# Minibinder variants against a bacterial DUF5678 domain-containing protein

Target sequence: MSDKLSMSQIEKNFHDEWVLIEDPETTDTLQIKSGKVLWHSKDEDEVLRKFGELSPKHSAIIYIGRIIDDKVIII

Starting binder: HKIDNFPPDEYLIVSMEAIDEDGSTHIYMSLPMVLKQAVNYMREFERRLKVKEAVYIFYDGDGNEIDRITQEEFRELYREVNQ

The predicted pose of the binder on its target:
Amino acid sequence: MSDKLSMSQIEKNFHDEWVLIEDPETTDTLQIKSGKVLWHSKDEDEVLRKFGELSPKHSAIIYIGRIIDDKVIII
Amino acid sequence: HKIDNFPPDEYLIVSMEAIDEDGSTHIYMSLPMVLKQAVNYMREFERRLKVKEAVYIFYDGDGNEIDRITQEEFRELYREVNQ
């Protein structure tokens, strides 16, 4: 498996988790297209600690997945 | 700004694109939250991380960009939503 994953692959692999991504490739609107997942956890603080430990020069920290919320359904 | 007119009870995502004091760049995206919650959440990240400069981008539930504001405008928004 390559080190770099597409956002689609990240969404599939790390549903309901926070991810720390190195060297994210973004669209013109700064949406993330791909990147190397350095760490993932359901616990946000764990990912933030890893961010501090690894100190990537270019990174993104995002939550993956649709928890169970659909705007229309959950009102 | 368009974000000023976003319904206060609808979910959005706020993303902070930050440059740290050492020139490192980072993107921090919130969970889907209502405007006040999202602004307060991201302001705390700004304080905890030694952010030199930032731009804040707001996305609706479909992923469409609603607005894009400067750090100064974001802090004004923070004060407005917490009045």
């Amino acid at each position: 498996m390559s080190d770099k994953l597409s956002m689609s692959q990240i969404e599939k692999n790390f549903h309901d988790e926070w991810v720390l991504i190195e060297d994210p490739e973004t669209t013109d609107t700064l949406q993330i297209k791909s990147g190397k997942v350095l760490w993932h956890s359901k616990d946000e603080d764990e990912v933030l600690r890893k961010f501090g430990e690894l100190s990537p020069k270019h990174s993104a920290i995002i939550y993956i997945g649709r928890i169970i919320d659909d705007k229309v359904i959950i009102i | 700004h368009k974000i000023d007119n976003f319904p206060p009870d609808e979910y959005l995502i706020v993303s902070m694109e930050a440059i740290d004091e050492d020139g490192s760049t980072h993107i921090y995206m919130s969970l889907p939250m209502v405007l006040k919650q999202a602004v307060n959440y991201m302001r705390e990240f700004e304080r905890r991380l030694k952010v030199k400069e930032a731009v804040y981008i707001f996305y609706d539930g479909d992923g469409n960009e609603i607005d894009r504001i400067t750090q100064e405008e974001f802090r004004e928004l923070y004060r407005e939503v917490n009045q």

All structures and outcomes here are computed, with each replacement's effect inferred from a predicted interface rather than measured.

## Asp22 to Pro and Arg48 to Phe

The binder's loop residue Asp22 forms a salt bridge with target Lys57, while its helical Arg48 grazes target Leu48. With Pro and Phe in their places, predicted affinity decreases, and the starting design remains the running best. The variant cannot be placed reliably on the target. Losing the charge pair may matter, but neither replacement is isolated.

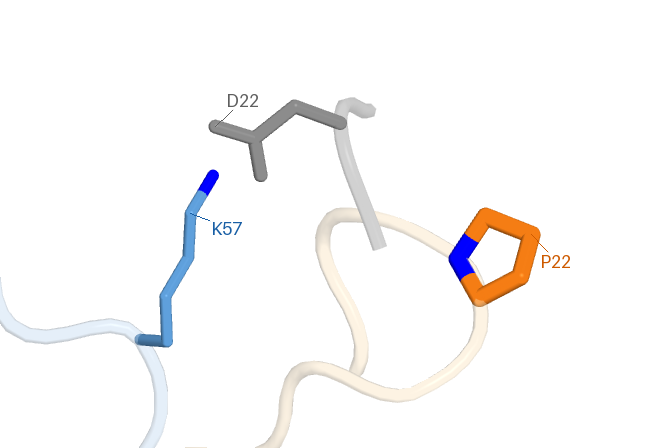
Asp22 to Pro near target Lys57, with the variant laid onto the earlier pose, the old side chain gray, the new one orange and target residues blue. Dashes in these pictures mark polar contacts in a single prediction; some don't hold up in repeat predictions, and the text doesn't count them.

## Gly61 to Gln and Glu65 to Asn

Neither of these binder loop residues touches the target consistently. Replacing both leaves predicted binding essentially unchanged, and the variant is set aside. Gln61 reaches target Ile67, a contact that brings no evident benefit in this pairing.

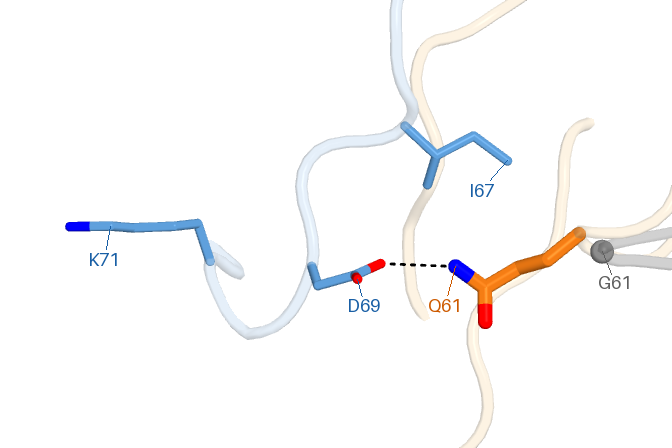
Gly61 to Gln with target Ile67, Asp69 and Lys71.

## Ser24 to Thr

Ser24, in the binder's second strand, rests against target Lys57. Thr is predicted to weaken binding, so Ser stays. No dependable bound arrangement emerges, leaving it uncertain whether the added methyl group crowds the site.

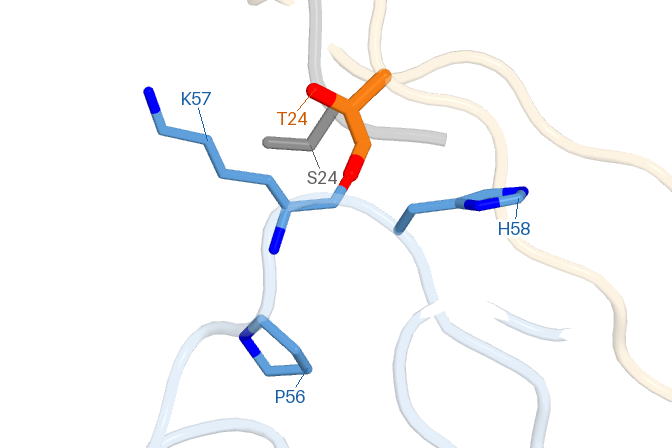
Ser24 to Thr beside target Pro56, Lys57 and His58.

## Ile57 to Asp and Tyr59 to Gln

In the binder's third strand, Ile57 lies against target Leu30, and Tyr59 hydrogen-bonds to the backbone of target Thr29. The pair of replacements is predicted to be neutral and is not kept. Asp57 only skims target Thr29 and Leu30, as Gln59 does target Thr29 and Gln31. This tolerance suggests that the original contacts contribute little at this stage.

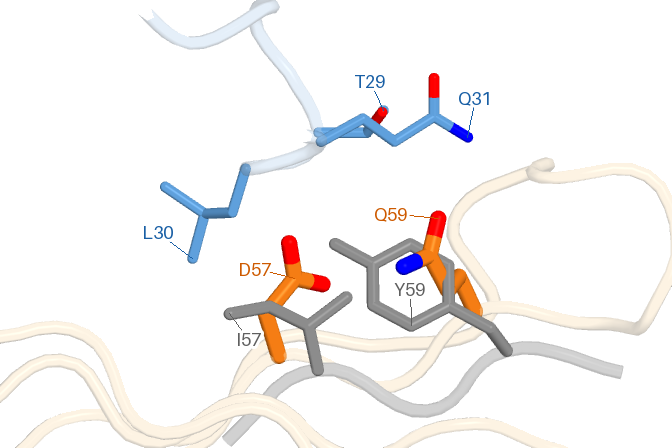
Ile57 to Asp and Tyr59 to Gln facing target Thr29, Leu30 and Gln31.

## Ile57 to Trp

Binder Ile57, in contact with target Leu30, now changes alone. Predicted affinity increases greatly, making this variant the running best. Trp57 covers both Thr29 and Leu30 of the target loop, and its broad indole ring probably buries surface that Ile leaves exposed. Binder Ile27 also gains contact with target Leu30, and binder Tyr28 with target Phe51.

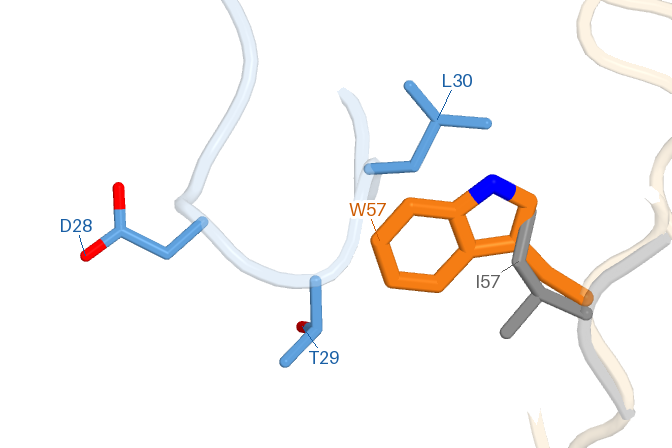
Ile57 to Trp with target Asp28, Thr29 and Leu30.

## Leu49 to Ile

In the running best, Leu49 of the binder's first helix has no persistent target contact. Predicted affinity is about the same with Ile, and Leu is retained. Ile49 meets target Phe51, while binder Tyr28 leaves that ring and hydrogen-bonds to target Glu44. Binder Ile13 loses target Ile67. These gains and losses may cancel.

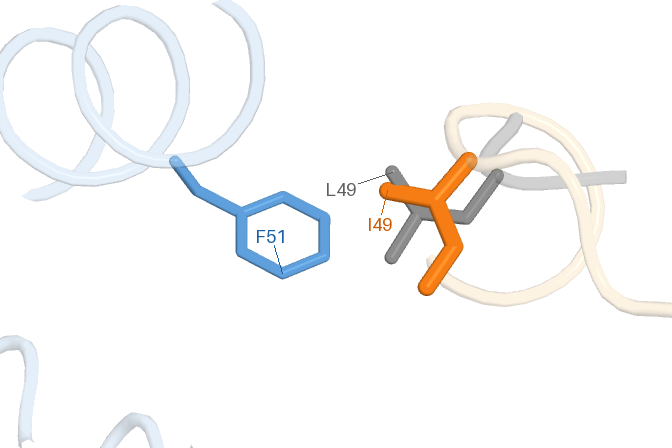
Leu49 to Ile next to target Phe51.

## Leu31 to Pro and Trp57 to Phe

The binder's loop residue Leu31 sits against target Trp18 and Tyr63, and its Trp57 spans target Thr29 and Leu30. Predicted binding is reduced in this variant, which is dropped. Of those partners, Pro31 keeps only Trp18 and Phe57 only Leu30. Binder Ile13 and Tyr28 also part from target Ile67 and Phe51, respectively. The smaller ring at 57 is a plausible cause, though this pair cannot establish it.

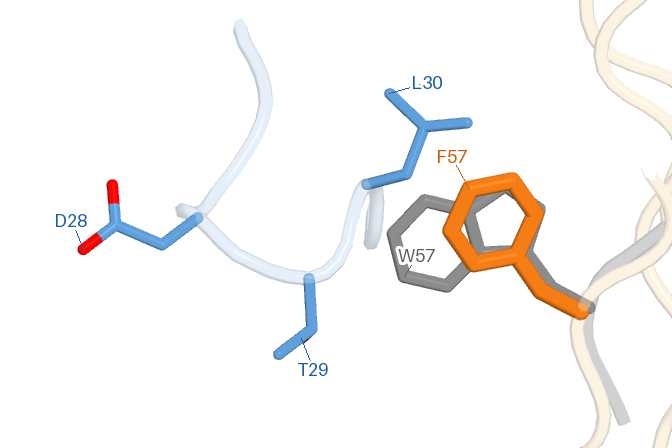
Trp57 to Phe alongside target Asp28, Thr29 and Leu30.

## Asp22 to Gln and Met29 to Trp

Binder Asp22 now only brushes target Lys57. Met29, in the binder's second strand, pairs its backbone with target Ile61 and touches target Ile62. Together the replacements are predicted to be deleterious, and neither is kept.

Gln22 has no stable partner. Trp29 preserves Met's contacts, adds packing with target Leu30 and Gln31, and hydrogen-bonds to the Leu30 backbone. Elsewhere, binder Tyr28 trades target Phe51 for Trp18 and Glu44, and binder Gly63 loses its backbone hydrogen bond to target Gln31. The added contacts do not explain the decline, although accommodating a bulky ring could carry a cost.

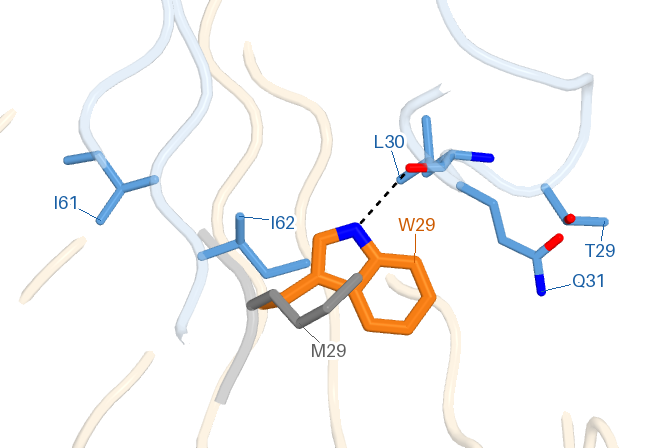
Met29 to Trp among target Leu30, Gln31, Ile61 and Ile62.

## Tyr28 to His and Met29 to Gln

On the binder's second strand, Tyr28 contacts target Phe51 and Ile61, and Met29 engages target Ile61 and Ile62. Predicted affinity is higher with His and Gln, and both join Trp57 in the running best. His28 stays against Ile61, while Gln29 preserves the backbone pairing and the Ile62 contact. Binder Leu49 regains target Phe51, and binder Ile13 loses target Ile67. A smaller ring beside a flexible polar chain may fit better, but the contacts offer no clear explanation.

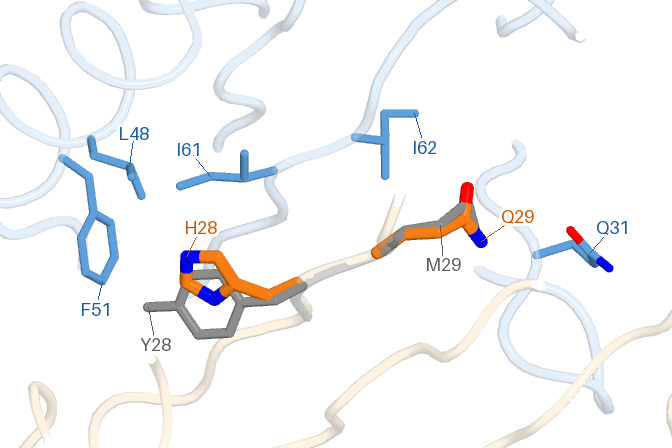
Tyr28 to His and Met29 to Gln with target Gln31, Leu48, Phe51, Ile61 and Ile62.

## Glu17 to Ile and Gln29 to Val

Glu17, in the binder's first strand, leans on target Leu30, while binder Gln29 adjoins target Ile61 and Ile62. Predicted affinity decreases sharply, so the running best stands. Both new residues keep the old contacts, but binder Ile27 loses target Leu30. Ile and Val branch close to the backbone, and either might disturb the packing around that leucine.

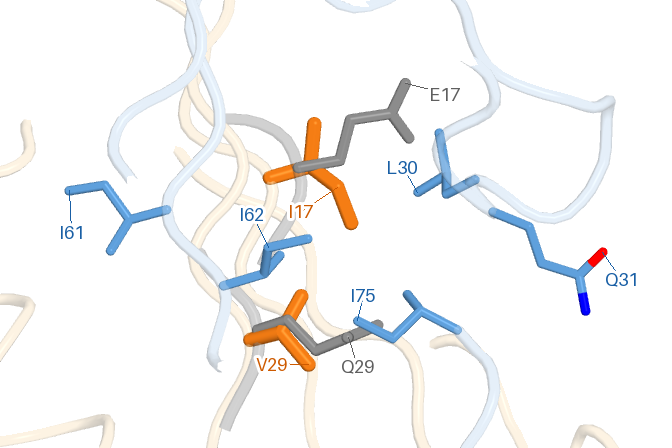
Glu17 to Ile and Gln29 to Val near target Leu30, Gln31, Ile61 and Ile62.

## Gln29 to His and Tyr59 to Ser

Binder Gln29 lies along target Ile61 and Ile62, and binder Tyr59 bonds to the backbone of target Thr29. This combination is predicted to weaken binding severely and is discarded. Its position on the target is too uncertain to assign contacts. Ser may be too short to replace Tyr's hydrogen bond, or His may fit poorly at 29.

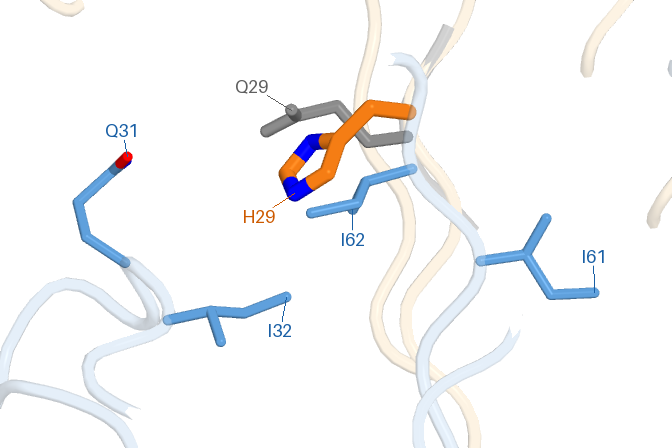
Gln29 to His with target Gln31, Ile32, Ile61 and Ile62.

## Tyr11 to Val and Leu49 to Ile

The binder's loop residue Tyr11 makes glancing contact with target Asp70, and its Leu49 touches target Phe51. Predicted binding is effectively unchanged, and neither replacement is carried forward. Val11 and Ile49 both lack lasting target contacts, suggesting that the old ones are dispensable here.

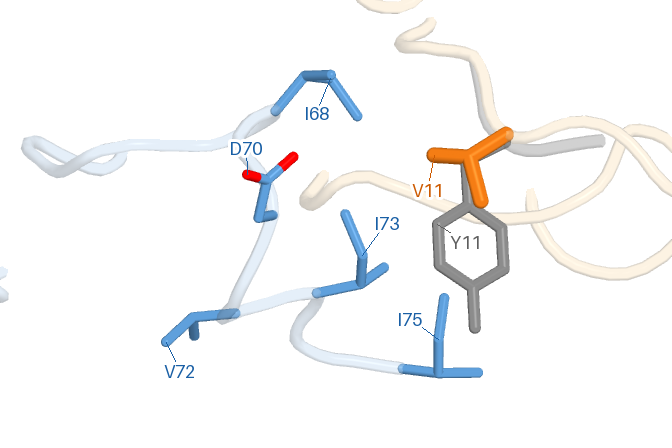
Tyr11 to Val near target Ile68, Asp70 and Val72.

## Leu31 to Pro and Trp57 to Arg

Binder Leu31 contacts target Trp18 and Tyr63, while binder Trp57 covers target Thr29 and Leu30. With Pro and Arg, predicted affinity is much lower, and the running best holds. The new residues reach the same partners, although binder Ile27 separates from target Leu30. The chemistry of a contact probably matters more than its mere presence.

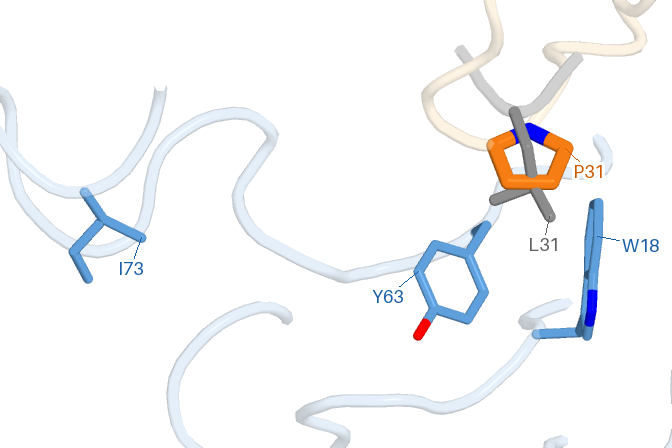
Leu31 to Pro beside target Trp18, Tyr63 and Ile73.

## Trp57 to Arg

Here the only residue replaced is binder Trp57, lying over target Thr29 and Leu30. Predicted binding is greatly reduced, so Trp stays. Arg57 retains only Leu30, and its flexible, charged chain is probably a poor substitute for a broad aromatic face. This replacement alone could account for the preceding variant's decline.

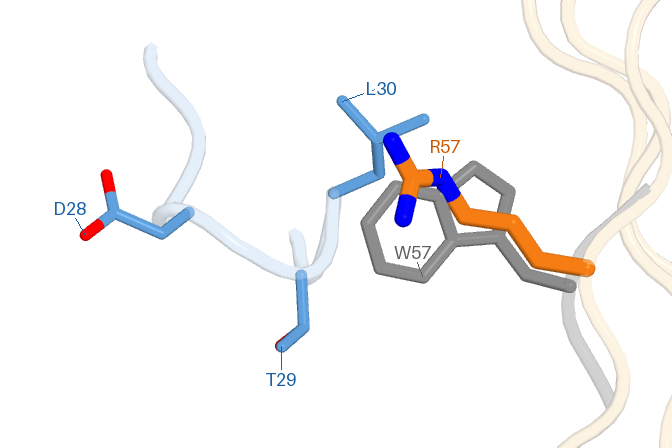
Trp57 to Arg with target Asp28, Thr29 and Leu30.

## Gly61 to Met and Glu65 to Leu

The binder's loop residue Gly61 has no regular target partner, and its Glu65 just reaches target Thr29. The replacements are predicted to strengthen binding, and both enter the running best. Leu65 settles against Thr29, Met61 finds no consistent contact, and binder Leu49 loses target Phe51. Nonpolar packing at Thr29 may help, but an effect of Met on loop shape is also possible.

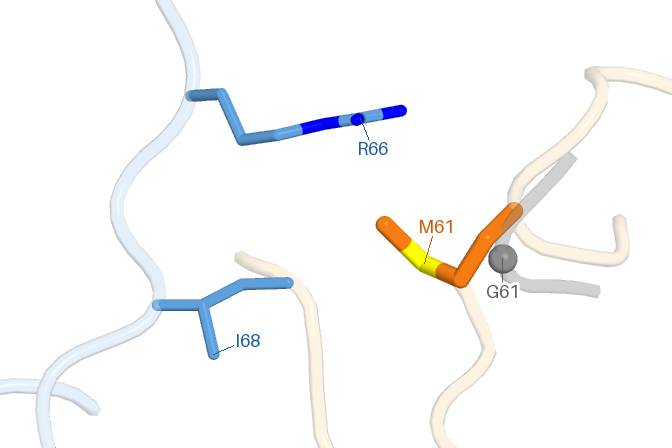
Gly61 to Met with target Arg66 and Ile68.

## Leu31 to Pro

Binder Leu31 now touches target Ile74 as well as Trp18 and Tyr63. On its own, Pro is predicted to be neutral and is not adopted. It keeps both aromatic partners and exchanges target Ile74 for Ile68, apparently supplying comparable nonpolar surface. This points toward position 57 in the earlier Pro31 variants, although the surrounding sequence has since changed.

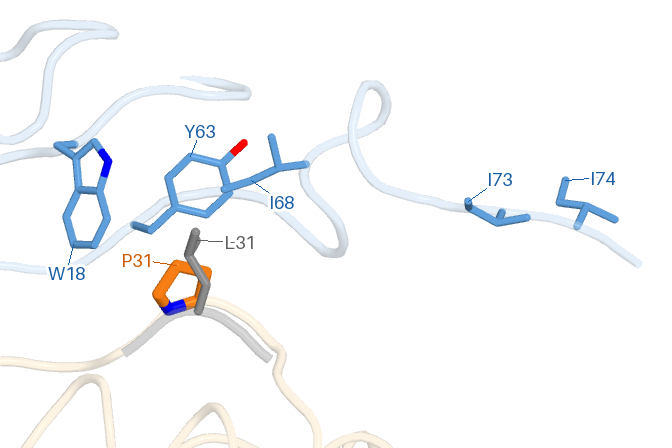
Leu31 to Pro among target Trp18, Tyr63, Ile68 and Ile74.

## Asp20 to Leu and Phe45 to Leu

Asp20, in the binder's first strand, makes no sustained target contact, and Phe45, in its first helix, rests on target Leu48. Predicted affinity increases, and the variant becomes the running best.

Leu20 reaches target Phe51, whereas Leu45 only grazes Leu48. Binder Thr25 adds a backbone hydrogen bond to target Ser59, and binder His26 closes against target Ser59 and Ala60. Binder Gly63 and Leu65 lose target Gln31 and Thr29, respectively. Covering Phe51 and tightening the strand pairing could explain the gain, but neither replacement can be credited alone.

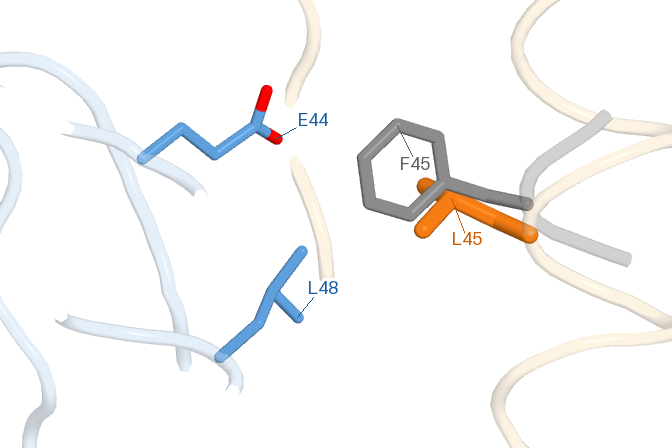
Phe45 to Leu facing target Glu44 and Leu48.

## Tyr59 to His

Binder Tyr59 hydrogen-bonds to the backbone of target Thr29 and lies against target Gln31. His leaves predicted affinity about level, so Tyr remains. His59 gives up Gln31 but keeps the hydrogen bond, which suggests that a smaller polar ring suffices.

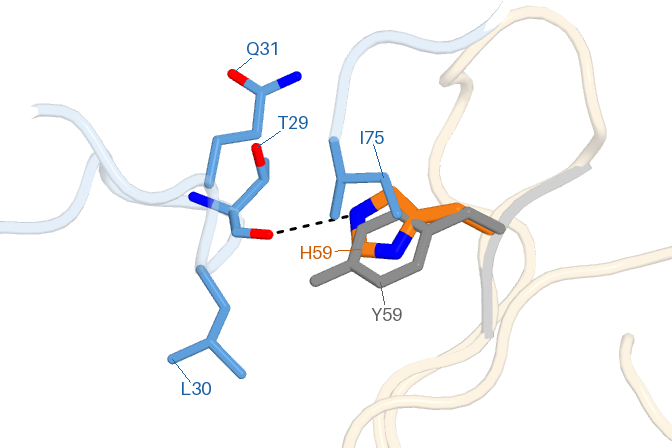
Tyr59 to His with target Thr29, Leu30 and Gln31.

## The resulting design and what the predictions favor

The best design overall carries Leu20, His28, Gln29, Leu45, Trp57, Met61 and Leu65. Its interface is modelled with confidence, and its predicted affinity is far higher than the starting design's.

Final binder: HKIDNFPPDEYLIVSMEAILEDGSTHIHQSLPMVLKQAVNYMRELERRLKVKEAVYWFYDMDGNLIDRITQEEFRELYREVNQ

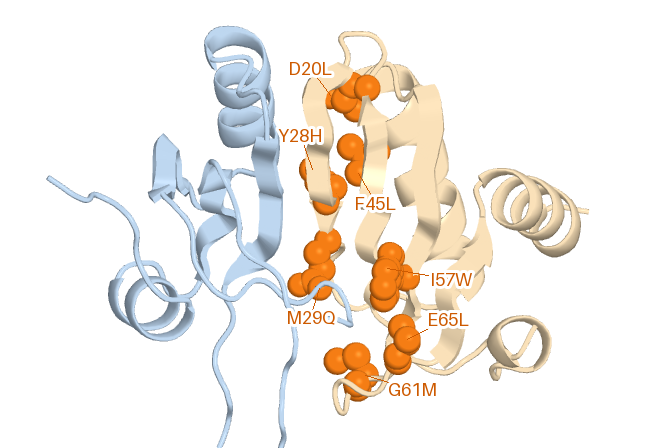
The whole complex, with the target pale blue, the binder pale orange and side chains that differ from the start as orange spheres.

The predictions favor a binder strand whose positions 25, 27 and 29 pair with the backbone of target Lys57, Ser59 and Ile61. Along it, they prefer small Ser to Thr at 24, and compact His28 together with unbranched Gln29. In the final model, binder His28 and Tyr41 hydrogen-bond to target Glu44, and binder Arg48 forms a salt bridge with target Asp45.

The clearest preference is for a large aromatic, Trp57, over target Thr29 and Leu30, with binder Glu17 and Ile27 also against that leucine. A hydrogen-bonding ring, Tyr or His, suits binder position 59. Nonpolar side chains suit binder position 20, against target Phe51, and position 31, against target Trp18 and Tyr63. Leu20 with Leu45, and Met61 with Leu65, are favored only as pairs.

The predictions argue against giving up Trp57, especially for Arg. They also disfavor variants with Trp, Val or His at 29, Ile at 17, Pro or Gln at 22, Phe at 48 or Ser at 59, although each of these appears only alongside another replacement.